Designing a nanobody against a PadR regulator domain

Our target is the PadR N-terminal domain-containing transcription regulator from Planctomycetota, and the sequence we use may be just one domain of the protein.

Target sequence: MNLQNWETQLRKGLLEIVILNFLRKGRSHGYEMVRVLKGIEGLEMREGNIYPILSRLQSDGLVSSTTESSQDGPPRKYFELTAKGNSALAEMNAHWDKIVLSIERVRGK

The site we will look at has a helical side, with the target's G30, Y31, V34 and Y51, and a strand side, with T67, R76, K77 and F79. Loops supply E47 and G48, along with S69 and the stretch from Q71 to P75.

Our binder is a nanobody of 115 residues, numbered straight along the chain rather than by an antibody scheme.

Starting design: EVQLVESGGGLVQAGESLRLSCAASGSIASMDMLGWYRQPPGKQREGVAAIYLGDMIAYAESVKGRFAISKANAKNTVYLQMNSLRPEDTAVYYCKVERGDDHYWGQGTQVTVSS

Nothing here has been measured: every structure and every effect on binding is a computed prediction. At the outset, the nanobody cannot be placed on the target with any confidence. Each trial makes a few substitutions in the best sequence so far, which we call the working design, and is compared with it.

Trial 1. We begin in CDR2 with Y52W/Y59T, where neither tyrosine has contacts we can trust, since the starting pose is undefined. The pair is predicted to be helpful, and it becomes the working design. W52 now lies against the target's Y31, P74 and R76 and makes a hydrogen bond to the backbone of P75, while T59 only grazes T67 and P75. Tryptophan offers a broad face for aromatic and proline rings, plus a hydrogen-bond donor, so it plausibly anchors the loop. The substitutions arrive together, though, and losing the bulky Y59 may also matter.

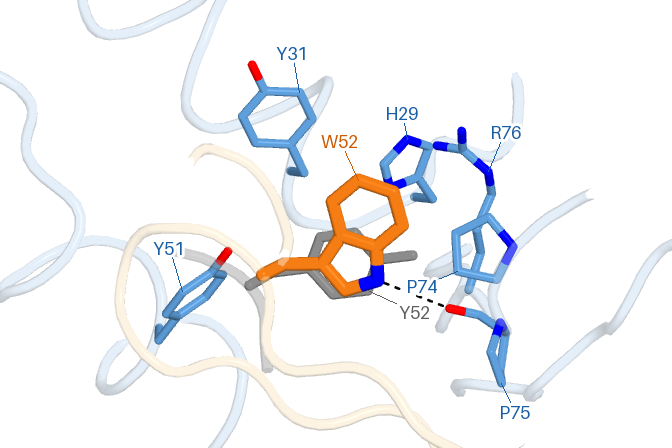
Y52W with the target's Y31, P74, P75 and R76, the old side chain in gray, the new one in orange and target residues in blue. The close-ups each come from a single predicted structure, whose polar contacts are dashed; the text counts only contacts that most of the models share.

Trial 2. Next comes M33Y/G54L. M33, in CDR1, rests on the target's P74, and G54, in CDR2, makes glancing contact with E47 and Y51. This is predicted to be very harmful. The variant has no dependable pose, so there are no new contacts to read. Tyrosine may be too rigid a replacement for methionine, or position 54 may need the small size and backbone freedom of glycine.

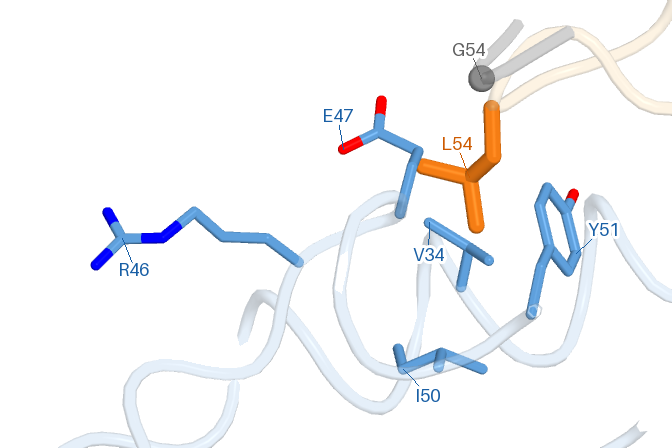
G54L overlaid on the earlier design's pose, near the target's V34, E47 and Y51.

Trial 3. A50Y/A58I replaces two CDR2 alanines. A50 brushes the target's P74 and P75, and A58 sits against P75 and R76. The change is predicted to be strongly harmful, and we again lose a reliable placement. Both substitutions add bulk beside the target's proline pair, so crowding is a reasonable guess, although we cannot say which position is responsible.

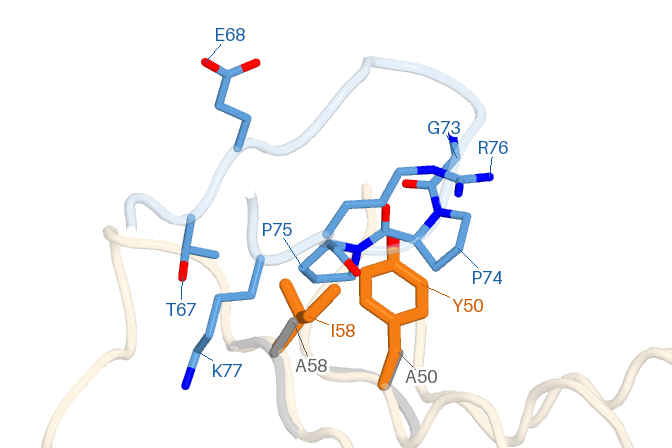
A50Y/A58I superimposed on the earlier design's pose, with the target's P74, P75, R76 and K77.

Trial 4. In G54R/A58G, we enlarge the glycine near the target's E47 and Y51 and strip the methyl group that meets P75 and R76. Here the substitutions are predicted to be very harmful, leaving the pose unresolved. Arginine could in principle pair with E47, but we have no evidence that it does. It may not suit this point in the loop, while glycine at 58 gives up packing and loosens the backbone.

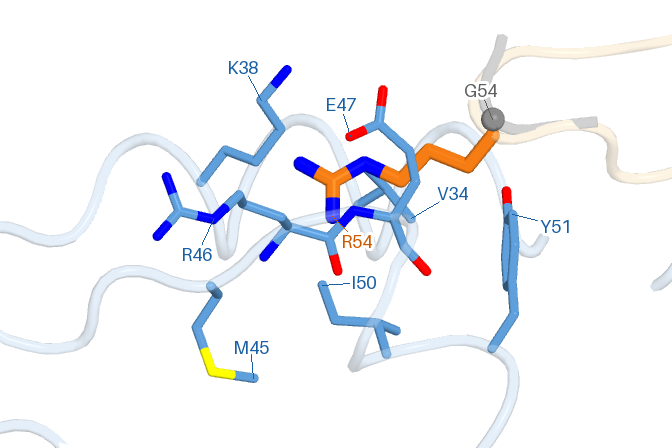
G54R laid over the earlier design's pose, among the target's V34, R46, E47 and Y51.

Trial 5. G54R/I57L takes the same arginine with a different partner. G54 is still lightly touching the target's E47 and Y51, and I57 just reaches K77. The combination is predicted to be harmful, and its placement is uncertain. Because isoleucine to leucine is a modest swap, suspicion falls on position 54. Each replacement of that glycine has come with a loss, though always alongside another substitution.

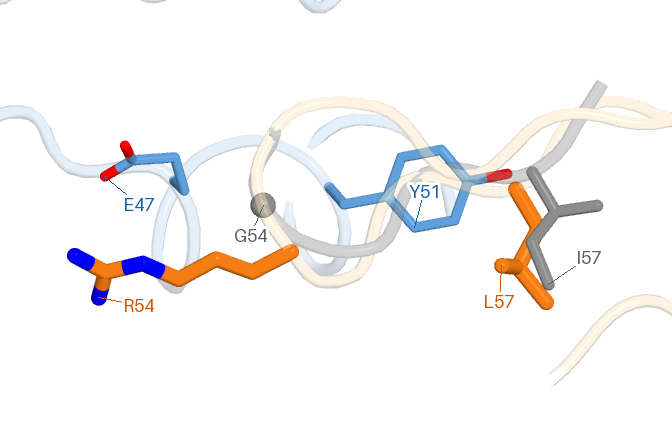
G54R/I57L in close-up, with the target's E47 and Y51.

Trial 6. Now consider D55R/M56E, in the middle of CDR2. D55 has no lasting contact with the target, whereas M56 nestles against G30, Y51, K77 and F79. This pair is predicted to be helpful, and we carry it forward. R55 lies along the target's E47 and Y51. E56 forms a hydrogen bond to Y51 and touches K77, and the nanobody's L53 gains contact with V34 and Y51. The likely benefit is a closer fit around that tyrosine. The charges also look suitable, with arginine near a glutamate and glutamate near a lysine, although neither is modelled as a salt bridge.

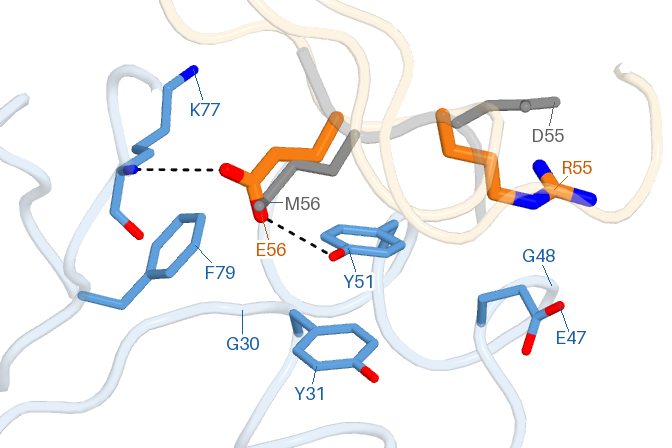
D55R/M56E alongside the target's G30, E47, Y51, K77 and F79.

Trial 7. We turn to L53Y/I57E. L53 is tucked among the target's Y31, V34, E47 and Y51, and I57 uses its backbone to hydrogen-bond with K77. The result is predicted to be severely harmful. Y53 keeps contact only with Y31, and E57 hardly meets K77. The nanobody's A50 settles onto P75, but its D32 loses its hold on Y31 and its W52 leaves H29. A flat, larger ring probably cannot sit where leucine does, and the disturbance seems to spread, though E57 may share the blame.

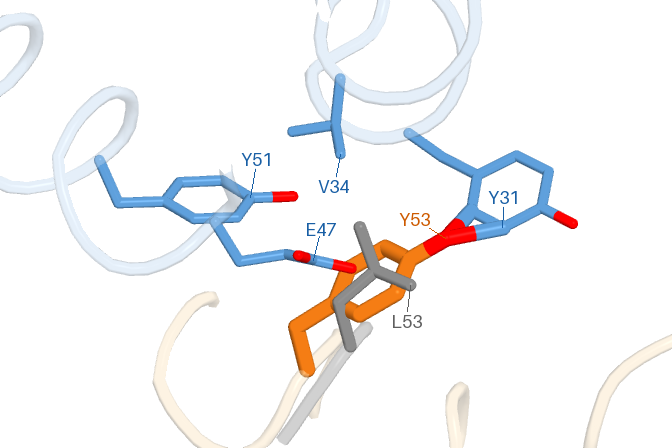
L53Y with the target's Y31, V34, E47 and Y51.

Trial 8. D32L/E56R changes two acidic residues. D32, in CDR1, touches and hydrogen-bonds to the target's Y31, while E56 does the same with Y51 and also contacts K77. Together the substitutions are predicted to be very harmful, and no trustworthy pose remains. We have removed the carboxylates that bond to both tyrosines and put a positive charge near K77, and either could contribute.

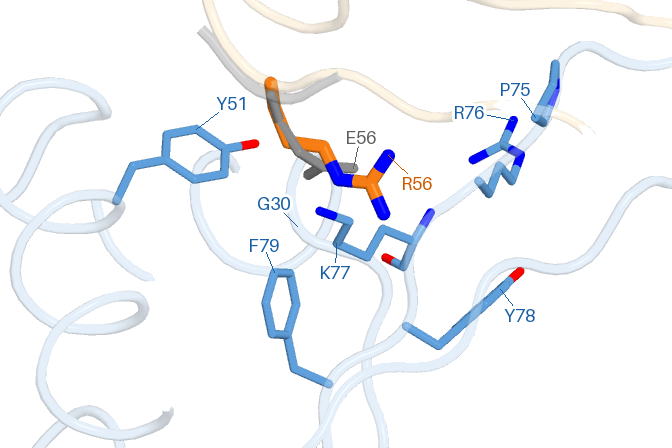
E56R overlaid on the earlier design's pose, near the target's Y51, R76, K77 and F79.

Trial 9. With R55L/E56L, leucines replace the arginine lying on the target's E47 and Y51 and the glutamate that bonds to Y51 and touches K77. This is predicted to be harmful. L55 keeps the same neighbors, and L56 reaches G30, Y51, K77 and F79, much as methionine did. However, the hydrogen bond to Y51 is gone, as is the one from the nanobody's D32 to Y31. The inference is that wider hydrophobic contact does not make up for polar complementarity here.

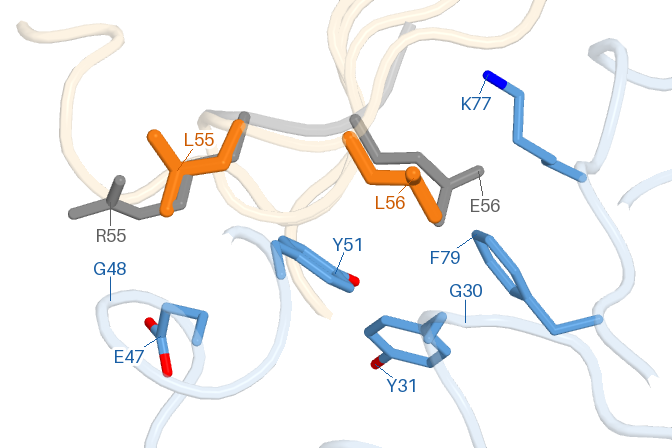
R55L/E56L beside the target's G30, E47, Y51, K77 and F79.

Trial 10. L53M/A58P alters the leucine held by the target's Y31, V34, E47 and Y51, and the alanine against P75 and R76. The pair is predicted to be highly harmful, and the variant cannot be positioned reliably. Methionine remains hydrophobic but lacks leucine's branched shape. Proline restricts the backbone and removes its amide hydrogen, which could distort the end of CDR2.

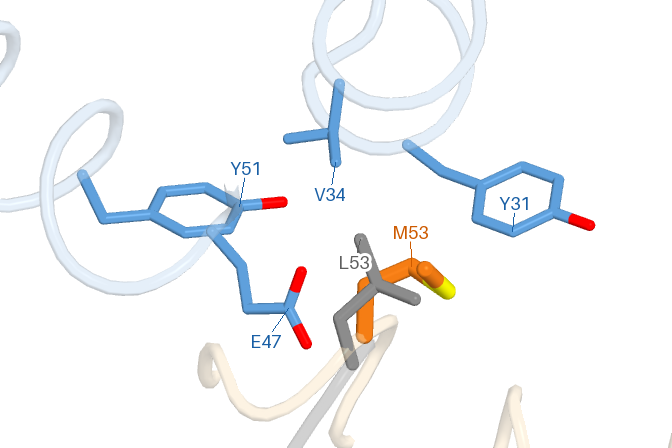
L53M superimposed on the earlier design's pose, with the target's Y31, V34, E47 and Y51.

Trial 11. Here we make W52L/R55L/T59R. W52 spans the target's H29, Y31, P74 and R76 and bonds to the P75 backbone. R55 contacts E47 and Y51, and T59 skims T67 and P75. The set is predicted to be very harmful, with no clear pose. Leucine can supply neither tryptophan's broad surface nor its hydrogen bond, which makes W52L the natural suspect, but the other substitutions prevent a firm assignment.

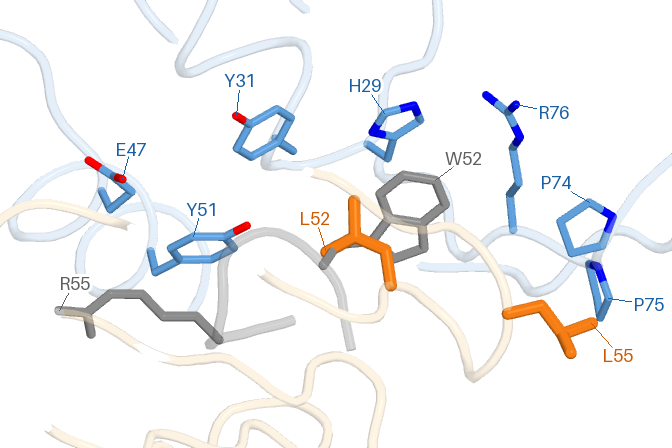
W52L/R55L amid the target's Y31, E47, Y51, P74, P75 and R76.

Trial 12. D32L/I57E combines substitutions we have met separately. D32 has its hydrogen bond to the target's Y31, and I57 its backbone bond to K77. This pairing is predicted to be harmful. L32 still touches Y31 but cannot bond to it, and the nanobody's W52 loses contact with that ring, even as A50 gains P75. E57 preserves the backbone bond, which needs no particular side chain. A weaker grip on Y31 is therefore the likelier explanation.

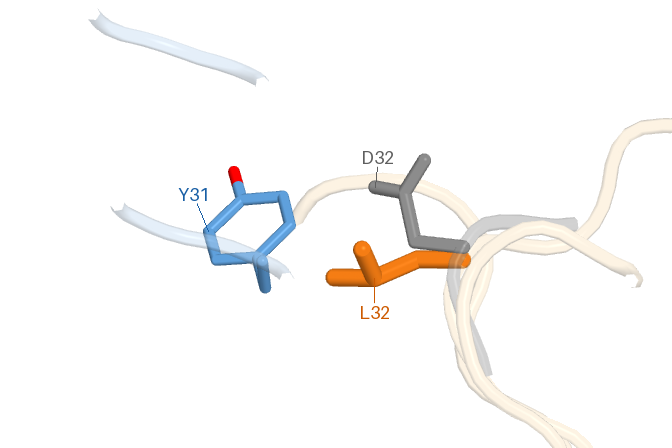
D32L next to the target's Y31.

Trial 13. R55H/A58S acts on the arginine against the target's E47 and Y51 and the alanine against P75 and R76. These substitutions are predicted to be harmful. H55 retains both neighbors, and S58 even adds a hydrogen bond to the P75 backbone. Yet S58 no longer touches R76, and the nanobody's L53 slips off Y51. The new bond apparently fails to repay the lost packing, and histidine's shorter, mostly neutral side chain may also suit E47 less well.

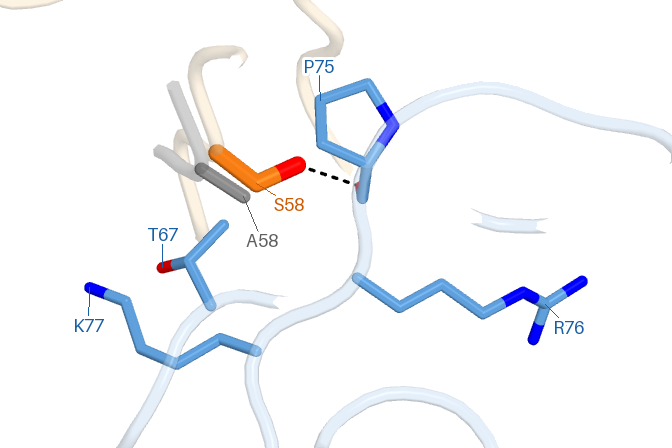
A58S with the target's T67, P75, R76 and K77.

Trial 14. In A58V/T59E, we start from an alanine on the target's P75 and R76 and a threonine at the fringe of T67 and P75. The change is predicted to be helpful, giving us a new working design. V58 keeps alanine's contacts and extends to K77, while E59 stays as peripheral as threonine was. The nanobody's A50 closes onto P75, and W52 gives up H29. Valine may simply fill the space better, though E59 could help near the basic R76 and K77. Remember that the similar isoleucine at 58 came with A50Y, so that earlier loss may belong to the tyrosine.

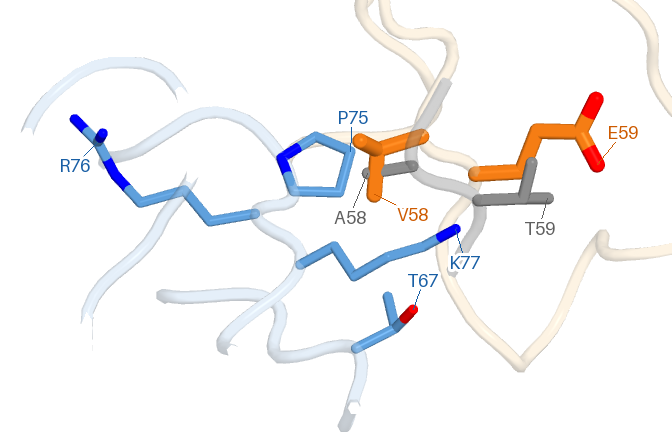
A58V/T59E near the target's T67, P75, R76 and K77.

Trial 15. S30G/M31A/I57F changes two CDR1 residues and one in CDR2. In the current pose, none of them holds a persistent contact with the target, including I57. The set is predicted to be helpful, and all three substitutions join the working design. The nanobody's new G30, A31 and F57 also stay clear of the target, so contacts do not explain the gain. An indirect effect on loop shape is possible.

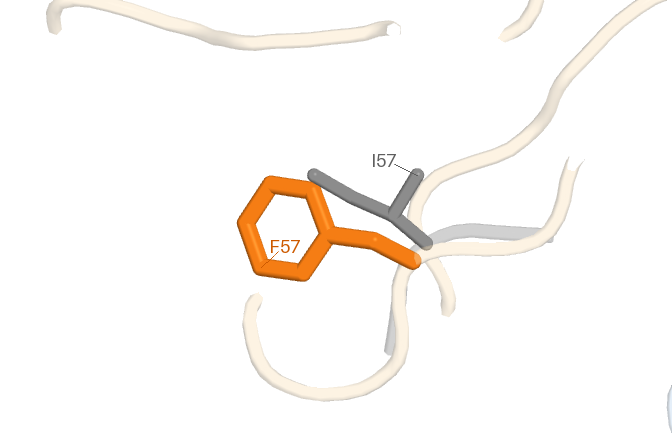
I57F in close-up, with no target residue near enough to be drawn.

Trial 16. R55Y/E56Y places tyrosines where R55 meets the target's E47 and Y51 and where E56 hydrogen-bonds to Y51. This is predicted to be strongly harmful, and the pose becomes unreliable. Two bulky rings may crowd Y51, and both charges disappear. As with the leucines and the histidine, moving away from the arginine and glutamate pair comes with a loss.

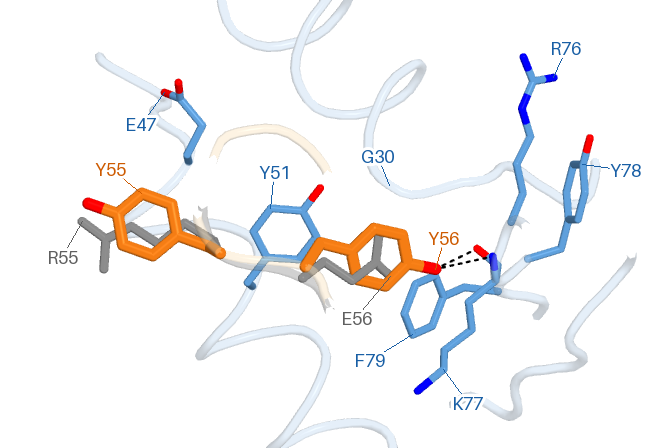
R55Y/E56Y with the target's E47, Y51, K77 and F79.

Trial 17. A50H/L53Q changes the alanine now resting on the target's P75 and the leucine among Y31, V34, E47 and Y51. The pair is predicted to be very harmful, leaving no credible placement. Histidine, like tyrosine before it, may be too large at 50. Glutamine brings a polar amide into a largely hydrophobic nook and, like tyrosine and methionine, differs from leucine in shape.

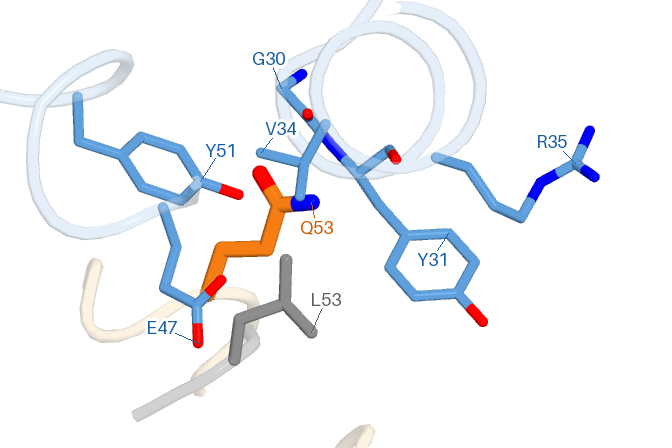
L53Q laid over the earlier design's pose, among the target's Y31, V34, E47 and Y51.

The best design overall is therefore the one from trial 15, which carries S30G/M31A/Y52W/D55R/M56E/I57F/A58V/Y59E. It is predicted to be far better than the start, although its modelled interface earns only moderate confidence.

Final design: EVQLVESGGGLVQAGESLRLSCAASGSIAGADMLGWYRQPPGKQREGVAAIWLGREFVEAESVKGRFAISKANAKNTVYLQMNSLRPEDTAVYYCKVERGDDHYWGQGTQVTVSS

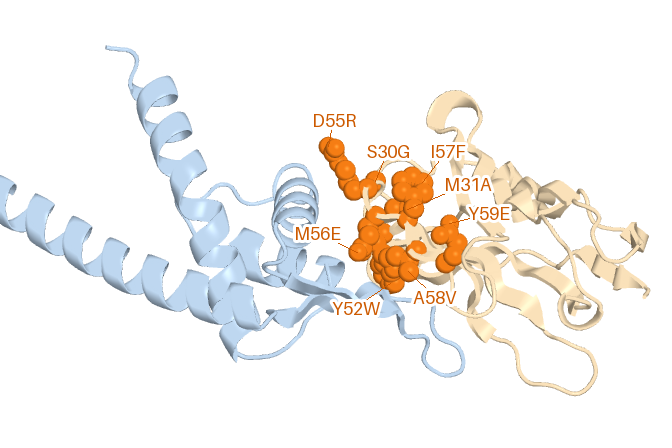
The whole final complex, with the target in pale blue, the nanobody in pale orange and the side chains that differ from the start as orange spheres.

So what does this target want from a binder? The predictions favor an interface centered on CDR2. They favor tryptophan at 52, bridging the target's Y31, P74 and R76 and bonding to the P75 backbone, and leucine at 53, fitted among Y31, V34, E47 and Y51. Around the target's Y51, they favor a long positive side chain at 55 and a hydrogen-bonding carboxylate at 56. Beside P75, they favor compact hydrophobic residues, alanine at 50 and valine at 58.

CDR1 supports this core, with D32 on the target's Y31 and M33 on P74. The framework contributes too, though no trial varies it. The nanobody's Y37 lies against the target's G73 and P74, its Q44 hydrogen-bonds to Q71, its R45 forms a salt bridge with D72, and its E61 touches T67.

The predictions argue against rings at 50, replacing L53 or G54, and glycine, proline or serine at 58. They also disfavor leucine at 32 or 52, and trading the charged pair at 55 and 56 for hydrophobic or aromatic residues. Since every trial combines substitutions, these preferences at individual positions remain inferences.